# Side-chain changes in an antibody Fv against a prevent-host-death protein

The target was a prevent-host-death family protein from Desulfovibrionaceae.

Target sequence: MVFKESVILAIKLARKQQRELVVGRQEGRWEIMPLDDSRSDQLSPSLIVTGDGIKYPEDEDLFARLVAEGA

Starting Fv, numbered sequentially along each chain: VH: QVQLVQSGAEVKKPGASVKVSCKASGYTFTDYDIHWVRQAPGQGLEWMGWIFIDDGDTNYAQKVQGRVTMTADTSTSTAYMDLRSLRSDDTAVYYCAREDDDGILDVWGQGTTVTVSS VL: DIVMTQTPLSLSVTPGQPASISCKSSQSLVFSDLVGLLYWYLQKPGQPPQLLIYEGSKRASGVPDRFSGSGSGTDFTLKISRVEAEDVGIYYCMQYRRLPITFGQGTKVEIK

The predicted pose of the binder on its target:
Amino acid sequence: MVFKESVILAIKLARKQQRELVVGRQEGRWEIMPLDDSRSDQLSPSLIVTGDGIKYPEDEDLFARLVAEGA
Amino acid sequence: QVQLVQSGAEVKKPGASVKVSCKASGYTFTDYDIHWVRQAPGQGLEWMGWIFIDDGDTNYAQKVQGRVTMTADTSTSTAYMDLRSLRSDDTAVYYCAREDDDGILDVWGQGTTVTVSS
Amino acid sequence: DIVMTQTPLSLSVTPGQPASISCKSSQSLVFSDLVGLLYWYLQKPGQPPQLLIYEGSKRASGVPDRFSGSGSGTDFTLKISRVEAEDVGIYYCMQYRRLPITFGQGTKVEIK
């Protein structure tokens, strides 16, 4: 699952579960987990999503850069 | 009486294109996303992709990426799946399905048989 | 891609007897505590698939309580406590934990 797909799926899941999720890189994979998962701070790079999309404006630039790089 | 009604069966030659329609009724079309799933004769289910009806954004399975276009016309409450450069292994029944709030494909169309033969 | 493996691929059951279908995923489907993104569908002859179980164990609206789903991680089971004639068809597990969405190969249930 590539980065863009991970973010799209995470937004759908955030809406359905009514919670904030993190999308981030760990051990060569893009992972999706609840923000309150104890391992969420081990993800790098990472961004936070809600059911409405990417939560923070600074993460929009990270998203665009990673999509352009083919991550 | 939520319902998805699909267009009729199609017979095509290799290299042609097919466009299947999926007309929704009984609910607010823009509130739900539409998936396309196909089933080759005697085979299992294969997810092809989805379209977000609200904004028209799509996500396609890699196996059909580059050959498929999914669209929607909100004025007629109709979703479309256009598959190009058809091969014999595209012979299948093609279903549209609505995704509900729980991530479930809860309402399915009746299926459209597409036969690709030389 | 997450590979979904069902066993058995075919099941012949005497009416009124139980049936059990296994679905194993190549990766964990756990999203959060108590939530696995695993779904069970039944495709009756000549019909599109219909939902039986969502999120591993939750019954869809209108599904009889003789159907139950269980399991976690990579191993999931659908049980039918007493098979009826209307339960014949092909059962599929589906995962929605990662894209692409993938299905098991199907388990055909017949009455003998």

Nothing was measured in a laboratory: every structure and every outcome described here was a computed prediction.

## CDR-H2 and CDR-L3 along the target helix

The first design, heavy-chain F52Q, was expected to make little difference compared with the starting Fv, which remained the reference (the best design so far, on which each new change was made). In CDR-H2, the phenylalanine had rested against I8 and K12 on a helix of the target, whereas glutamine only grazed K12. Giving up that packing at no apparent cost suggested that the aromatic ring had contributed little overall.

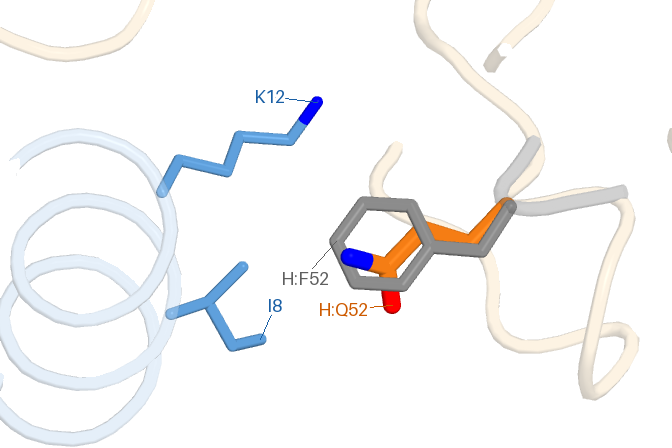
Heavy-chain F52Q beside target I8 and K12, with the old side chain in gray, the new one in orange and target residues in blue. Each close-up shows one of several predicted models, with close polar atoms joined by dashes; the text counts only contacts that most of the models share.

Light-chain Y96W was expected to hurt, and the tyrosine stayed. This CDR-L3 residue had packed against L9 on the target helix. With tryptophan, the complex could not be modelled reliably, so there were no new contacts to interpret. The larger ring may have lacked room, although that was only an inference from its size.

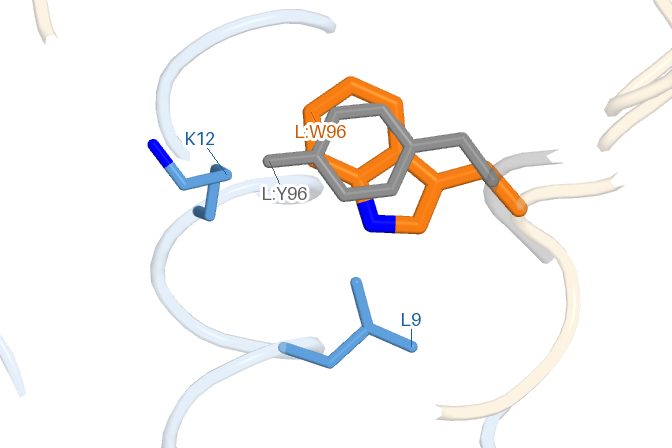
Light-chain Y96W with target L9 and K12.

Heavy-chain F52L was expected to help, and this design became the reference. Leucine kept the contact with target I8 and let go of K12. Elsewhere, heavy-chain D57 gained a salt bridge to target K4, while light-chain L99 lost its contact with target L9. A smaller aliphatic side chain may have let CDR-H2 settle differently against the helix, in which case the benefit lay partly with its neighbors.

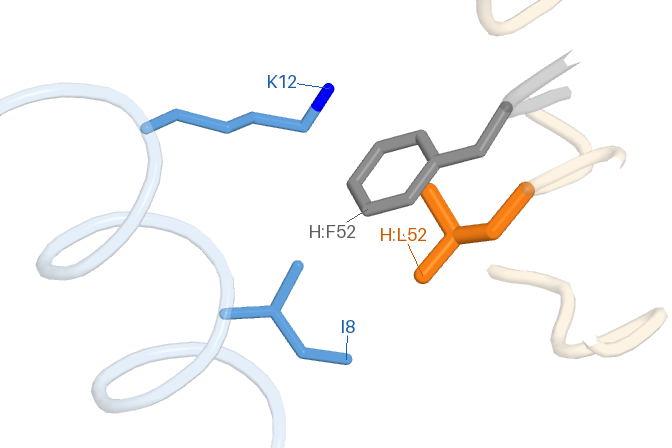
Heavy-chain F52L with target I8 and K12.

## The light-chain loops and the target strand

In CDR-L1, light-chain L34G was expected to help and was carried forward with heavy-chain F52L. The leucine had leaned on P34, in a strand of the target, and glycine made no lasting contact of its own. Light-chain F31 took up the packing on target P34, and the backbone of heavy-chain D100 hydrogen-bonded to target K16, although light-chain Q27 lost its hydrogen bond to target R29. Removing the side chain probably gave the loop room or flexibility to present its other residues better.

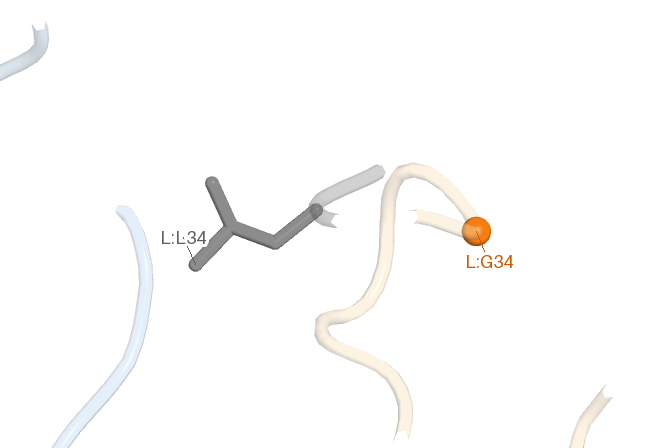
Light-chain L34G, with the old binder laid onto the new pose and no target residue near enough to draw.

The light-chain R97F change in CDR-L3 was expected to hurt and was dropped. Arginine had hydrogen-bonded to the backbone of target I32, which a phenylalanine side chain cannot do, and the ring merely brushed target L9 and L13. Light-chain F31 gained packing on target L13, but heavy-chain E99 and D100 both lost hold of target K16. The polar link to the strand may therefore have helped position the whole Fv.

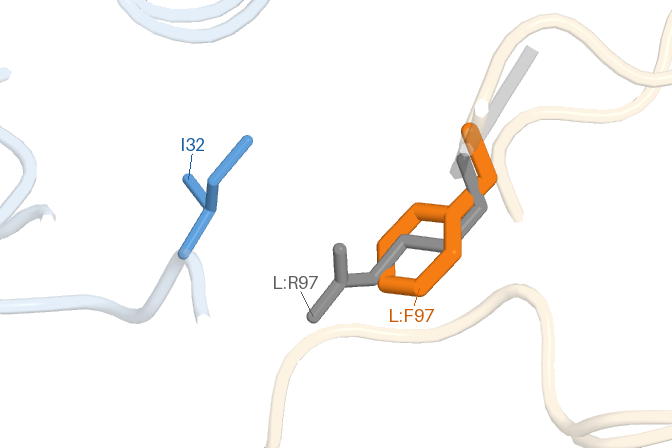
Light-chain R97F with target I32.

Light-chain S32R was expected to hurt, so serine remained in CDR-L1. Both side chains lay against target D37, and arginine added a salt bridge to it. The contacts did not explain the outcome. In general, an exposed salt bridge does not always repay the cost of shedding water and immobilizing a long side chain.

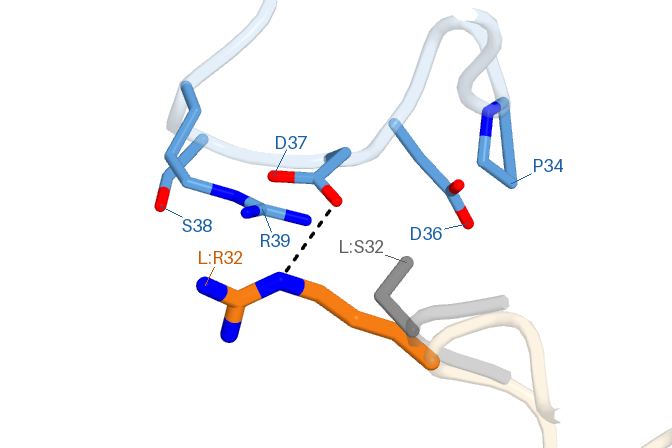
Light-chain S32R with target P34, D36, D37, S38 and R39.

## The CDR3 loops, from target K16 to M1

Heavy-chain G103I, in CDR-H3, was expected to hurt and was not kept. The glycine backbone had hydrogen-bonded to target K16; isoleucine instead packed against target K12, L13 and K16. Target K16 changed partners, leaving heavy-chain E99 and D100 for the backbone of heavy-chain D102 and a salt bridge with light-chain E55. Light-chain F31 also reached target L13. These plausible contacts did not account for the setback, but isoleucine branches right beside the backbone and may have strained the loop.

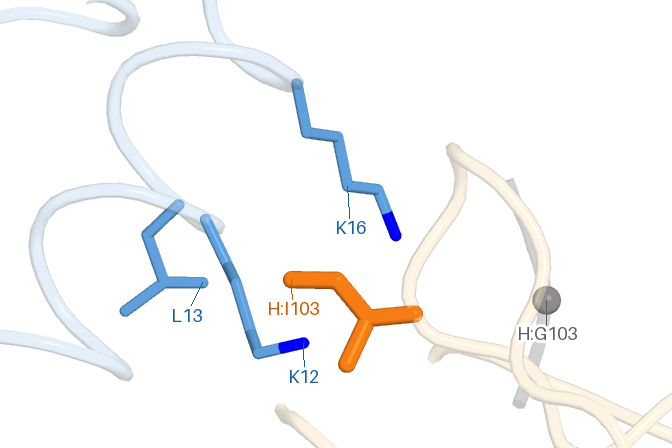
Heavy-chain G103I with target K12, L13 and K16, the old binder laid onto the new pose.

At the same position, heavy-chain G103E was expected to hurt badly, and the reference kept its glycine. The backbone hydrogen bond to target K16 gave way to packing on target L13, which put a charged side chain against a hydrophobic one, probably a poor match. Heavy-chain D57 lost its salt bridge to target K4. Light-chain S32 moved from target D37 to P34, and light-chain Q27 regained its hydrogen bond to target R29, so the disturbance reached both chains.

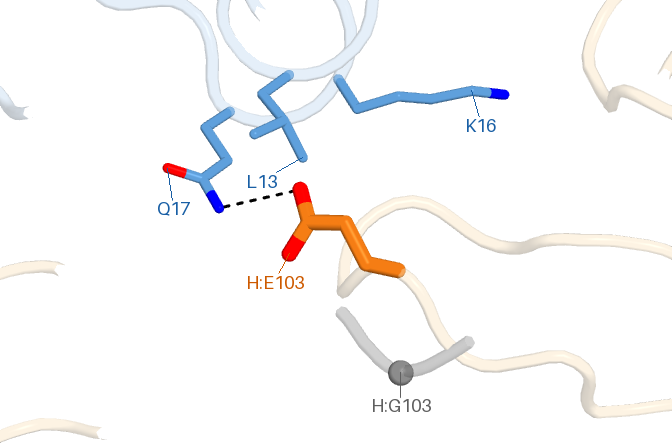
Heavy-chain G103E with target L13, K16 and Q17, the old binder laid onto the new pose.

The design with light-chain R98W was expected to hurt and was set aside. In CDR-L3, arginine had packed against target M1 and formed a salt bridge with target E31, despite lying near the like-charged target R29. Tryptophan kept only the M1 contact, while light-chain L99 regained target L9. The lost attraction to E31 apparently outweighed both the added packing and any relief from repulsion.

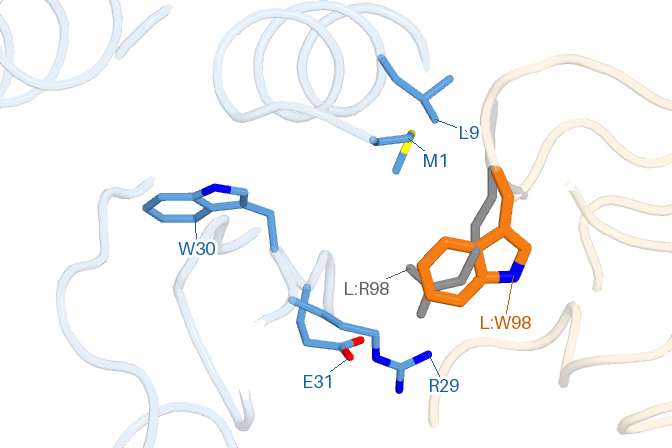
Light-chain R98W with target M1, L9, R29, W30 and E31.

Heavy-chain D100E was expected to hurt, leaving aspartate in place. The backbone of this CDR-H3 residue had hydrogen-bonded to target K16, but glutamate made only glancing contact with it. Heavy-chain D102 replaced heavy-chain E99 in packing on that lysine; light-chain Y96 gained target L13, and light-chain S32 lost target D37. Since the charge was unchanged, the likelier cause was that the longer side chain altered how the loop sat.

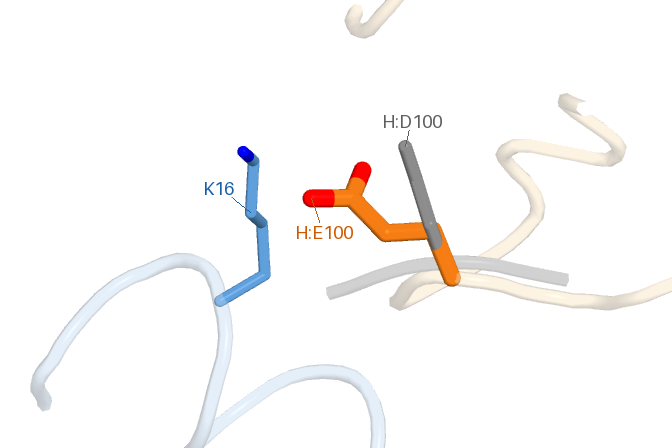
Heavy-chain D100E with target K16.

Heavy-chain G103R was expected to hurt and was discarded. Arginine lay against target L13 in place of glycine's backbone bond to target K16, and the Fv shifted on the target. On the heavy chain, D33 gained a salt bridge to target K16, W50 reached target L9 and L52 reached target K12. In exchange, heavy-chain D57 lost its salt bridge to target K4, and heavy-chain N59 and E99 lost their packing on target E5 and K16, respectively. Together with the glutamate result, this suggested that neither charge suited the spot beside L13.

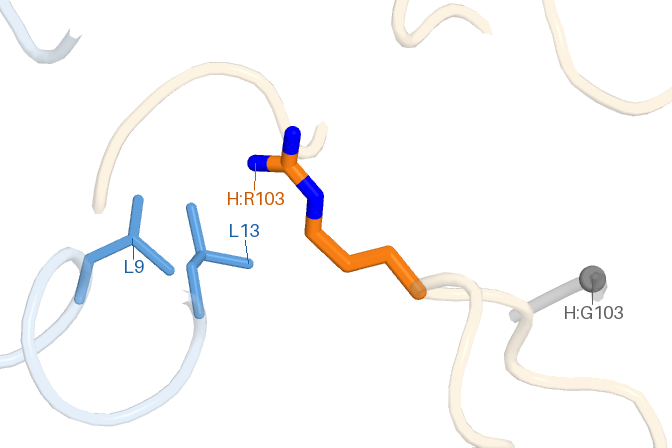
Heavy-chain G103R with target L9 and L13, the old binder laid onto the new pose.

Heavy-chain E99N was expected to hurt severely, and the reference stood. This CDR-H3 glutamate had packed against target K12 and K16 and formed salt bridges with them. With the shorter, neutral asparagine, no dependable arrangement of the complex emerged. A negative charge within reach of the lysines seemed central, although this change could not separate charge from length.

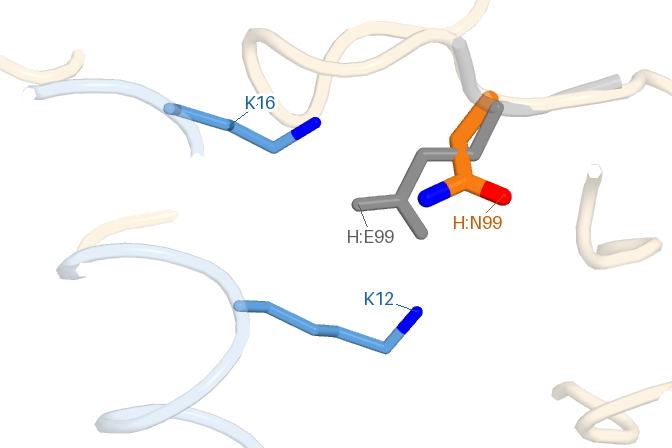
Heavy-chain E99N with target K12 and K16, the variant laid onto the earlier design's pose.

## CDR-L1 and CDR-H3 around target L13 to Q17

Light-chain L37N was expected neither to help nor to hurt, and leucine was retained. It had packed against target L13, whereas asparagine hydrogen-bonded to target Q17. Nearby in CDR-L1, light-chain F31 took over the L13 contact and light-chain V35 came against Q17. The neighbors and the new polar bond appeared to make up for the lost leucine.

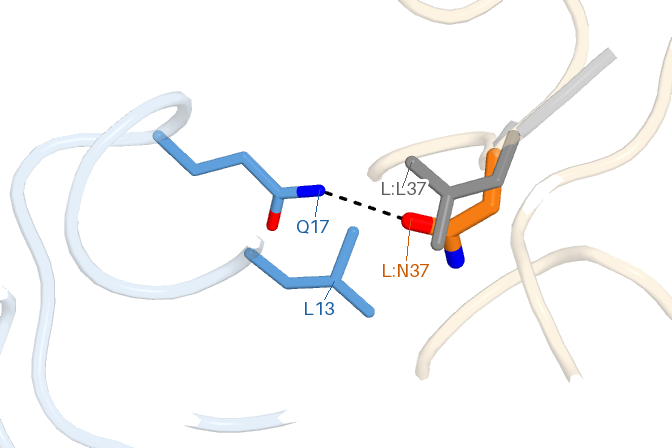
Light-chain L37N with target L13 and Q17.

Heavy-chain G103M was expected to help, and it joined the reference. In place of glycine's backbone hydrogen bond, methionine packed against target K12, L13 and K16, where the leucine and the hydrocarbon stems of the lysines offered a nonpolar surface. Target K16 left heavy-chain E99 and D100 and made both a backbone hydrogen bond and a salt bridge with heavy-chain D102. Light-chain F31 gained target L13.

Isoleucine had touched the same target residues with the opposite outcome, so hydrophobicity alone was no explanation. Methionine is uncharged, unbranched and flexible, and it may have filled the space while letting heavy-chain D102 turn its carboxylate toward the lysine.

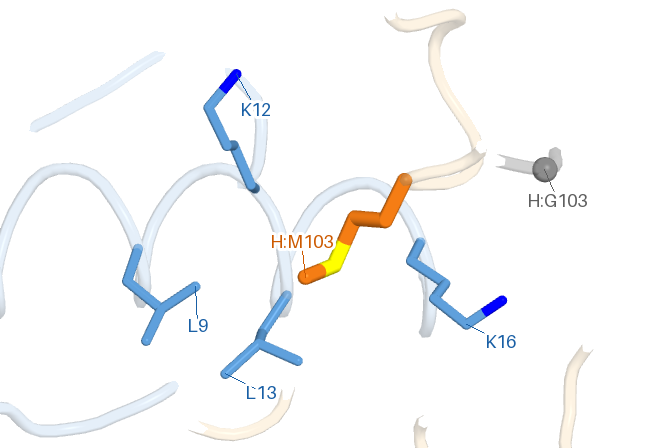
Heavy-chain G103M with target L9, K12, L13 and K16, the old binder laid onto the new pose.

No appreciable effect was expected from heavy-chain D101S, which was not adopted. Serine lay against target R15 just as aspartate had. The backbone of heavy-chain T58 gained a hydrogen bond to target K4, and light-chain D33 gained packing on target Q17. The aspartate had formed no salt bridge with R15, which may explain why this CDR-H3 charge was dispensable.

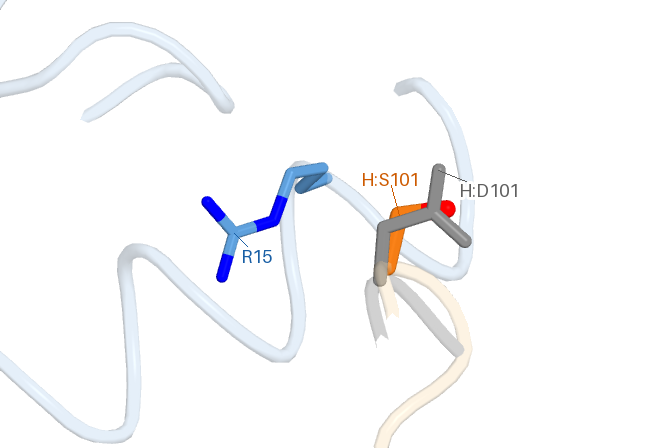
Heavy-chain D101S with target R15.

Light-chain F31W was expected to hurt, so phenylalanine stayed. Its ring had reached from CDR-L1 across the target's helix and strands, touching L13, Q17, L21, I32 and M33. Tryptophan kept only L13 and I32, and the adjacent light-chain S32 lost its hydrogen bonds to target Q17 and R19. The bulkier ring probably seated less well and displaced its neighbor.

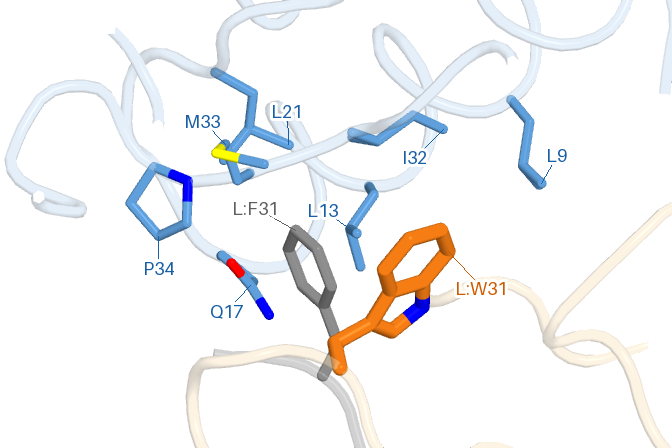
Light-chain F31W with target L9, L13, Q17, L21, I32, M33 and P34.

## The helix face at target I8 and L9

Heavy-chain L52V was expected to be about neutral, and the reference kept leucine. Leucine had rested on target I8, while the shorter valine made no persistent contact with the target. As with glutamine earlier, losing the I8 contact carried no evident cost, so direct packing did not explain leucine's advantage over phenylalanine.

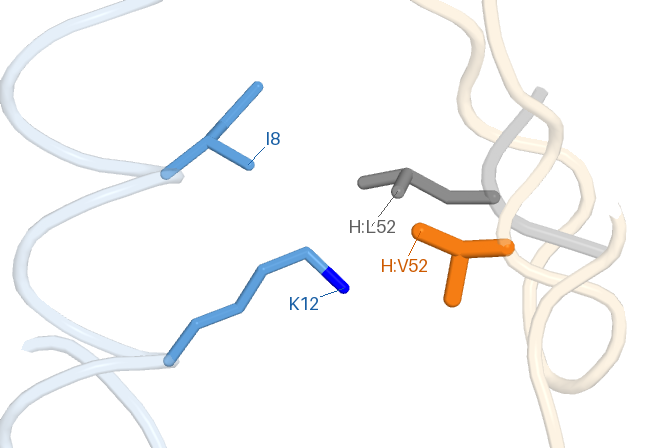
Heavy-chain L52V with target I8 and K12.

Light-chain Y96F was expected to leave matters much as they were and was not carried forward. Both rings packed against target L9, implying that the tyrosine hydroxyl added little. Alongside the tryptophan result, this pointed to ring size as the more important feature of this CDR-L3 position.

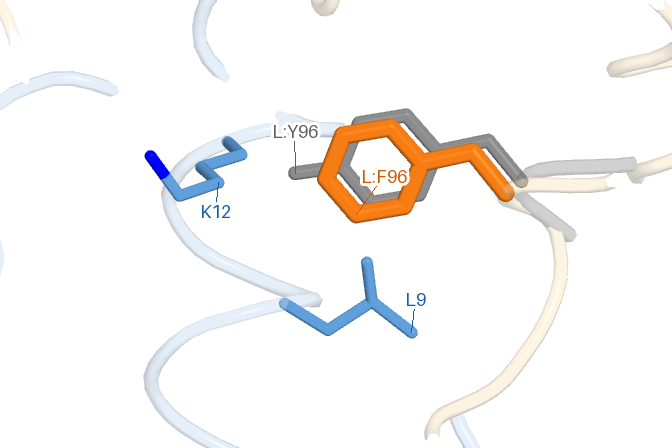
Light-chain Y96F with target L9 and K12.

## The interface as a whole

The best design was heavy-chain F52L + light-chain L34G + heavy-chain G103M. Together these changes were expected to help greatly relative to the starting Fv, and the interface was predicted with confidence.

Its sequence: VH: QVQLVQSGAEVKKPGASVKVSCKASGYTFTDYDIHWVRQAPGQGLEWMGWILIDDGDTNYAQKVQGRVTMTADTSTSTAYMDLRSLRSDDTAVYYCAREDDDMILDVWGQGTTVTVSS VL: DIVMTQTPLSLSVTPGQPASISCKSSQSLVFSDGVGLLYWYLQKPGQPPQLLIYEGSKRASGVPDRFSGSGSGTDFTLKISRVEAEDVGIYYCMQYRRLPITFGQGTKVEIK

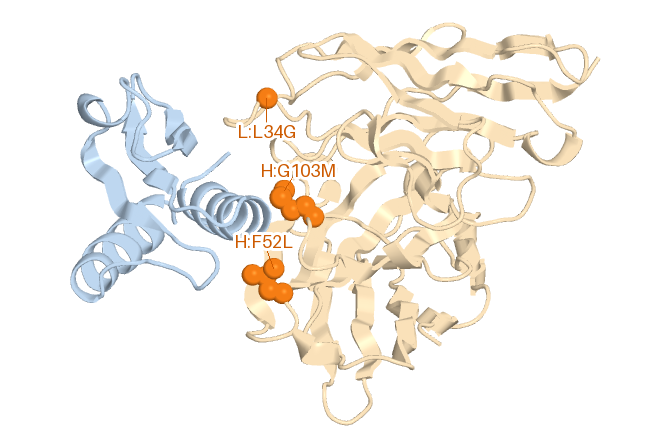
The whole final complex, with the target in pale blue, the binder in pale orange and the side chains that differ from the start as orange spheres.

The predictions favored a binder that met the lysines of the target helix with acidic side chains. In the final model, heavy-chain D33 and E99 paired with target K12, heavy-chain D102 and light-chain E55 with target K16, and heavy-chain D57 with target K4. Of these, only E99 was tested directly, and glutamate was strongly preferred to asparagine.

Between and beside those charges, the predictions favored nonpolar side chains of a particular shape: methionine at heavy-chain 103 against target K12, L13 and K16, phenylalanine at light-chain 31 between helix and strands, and tyrosine or phenylalanine at light-chain 96 on target L9. Heavy-chain W50 and light-chain L99 also supplied packing but were never varied. Leucine or valine suited heavy-chain 52, and glycine suited light-chain 34. In the references where they were tested, heavy-chain D100 and light-chain S32, R97 and R98 were better left alone, whereas heavy-chain 101 tolerated serine and light-chain 37 tolerated asparagine.

The changes to avoid, by these predictions, were tryptophan at light-chain 31 or 96, aromatic replacements for the CDR-L3 arginines, isoleucine or a charged residue at heavy-chain 103, and loss of the glutamate at heavy-chain 99.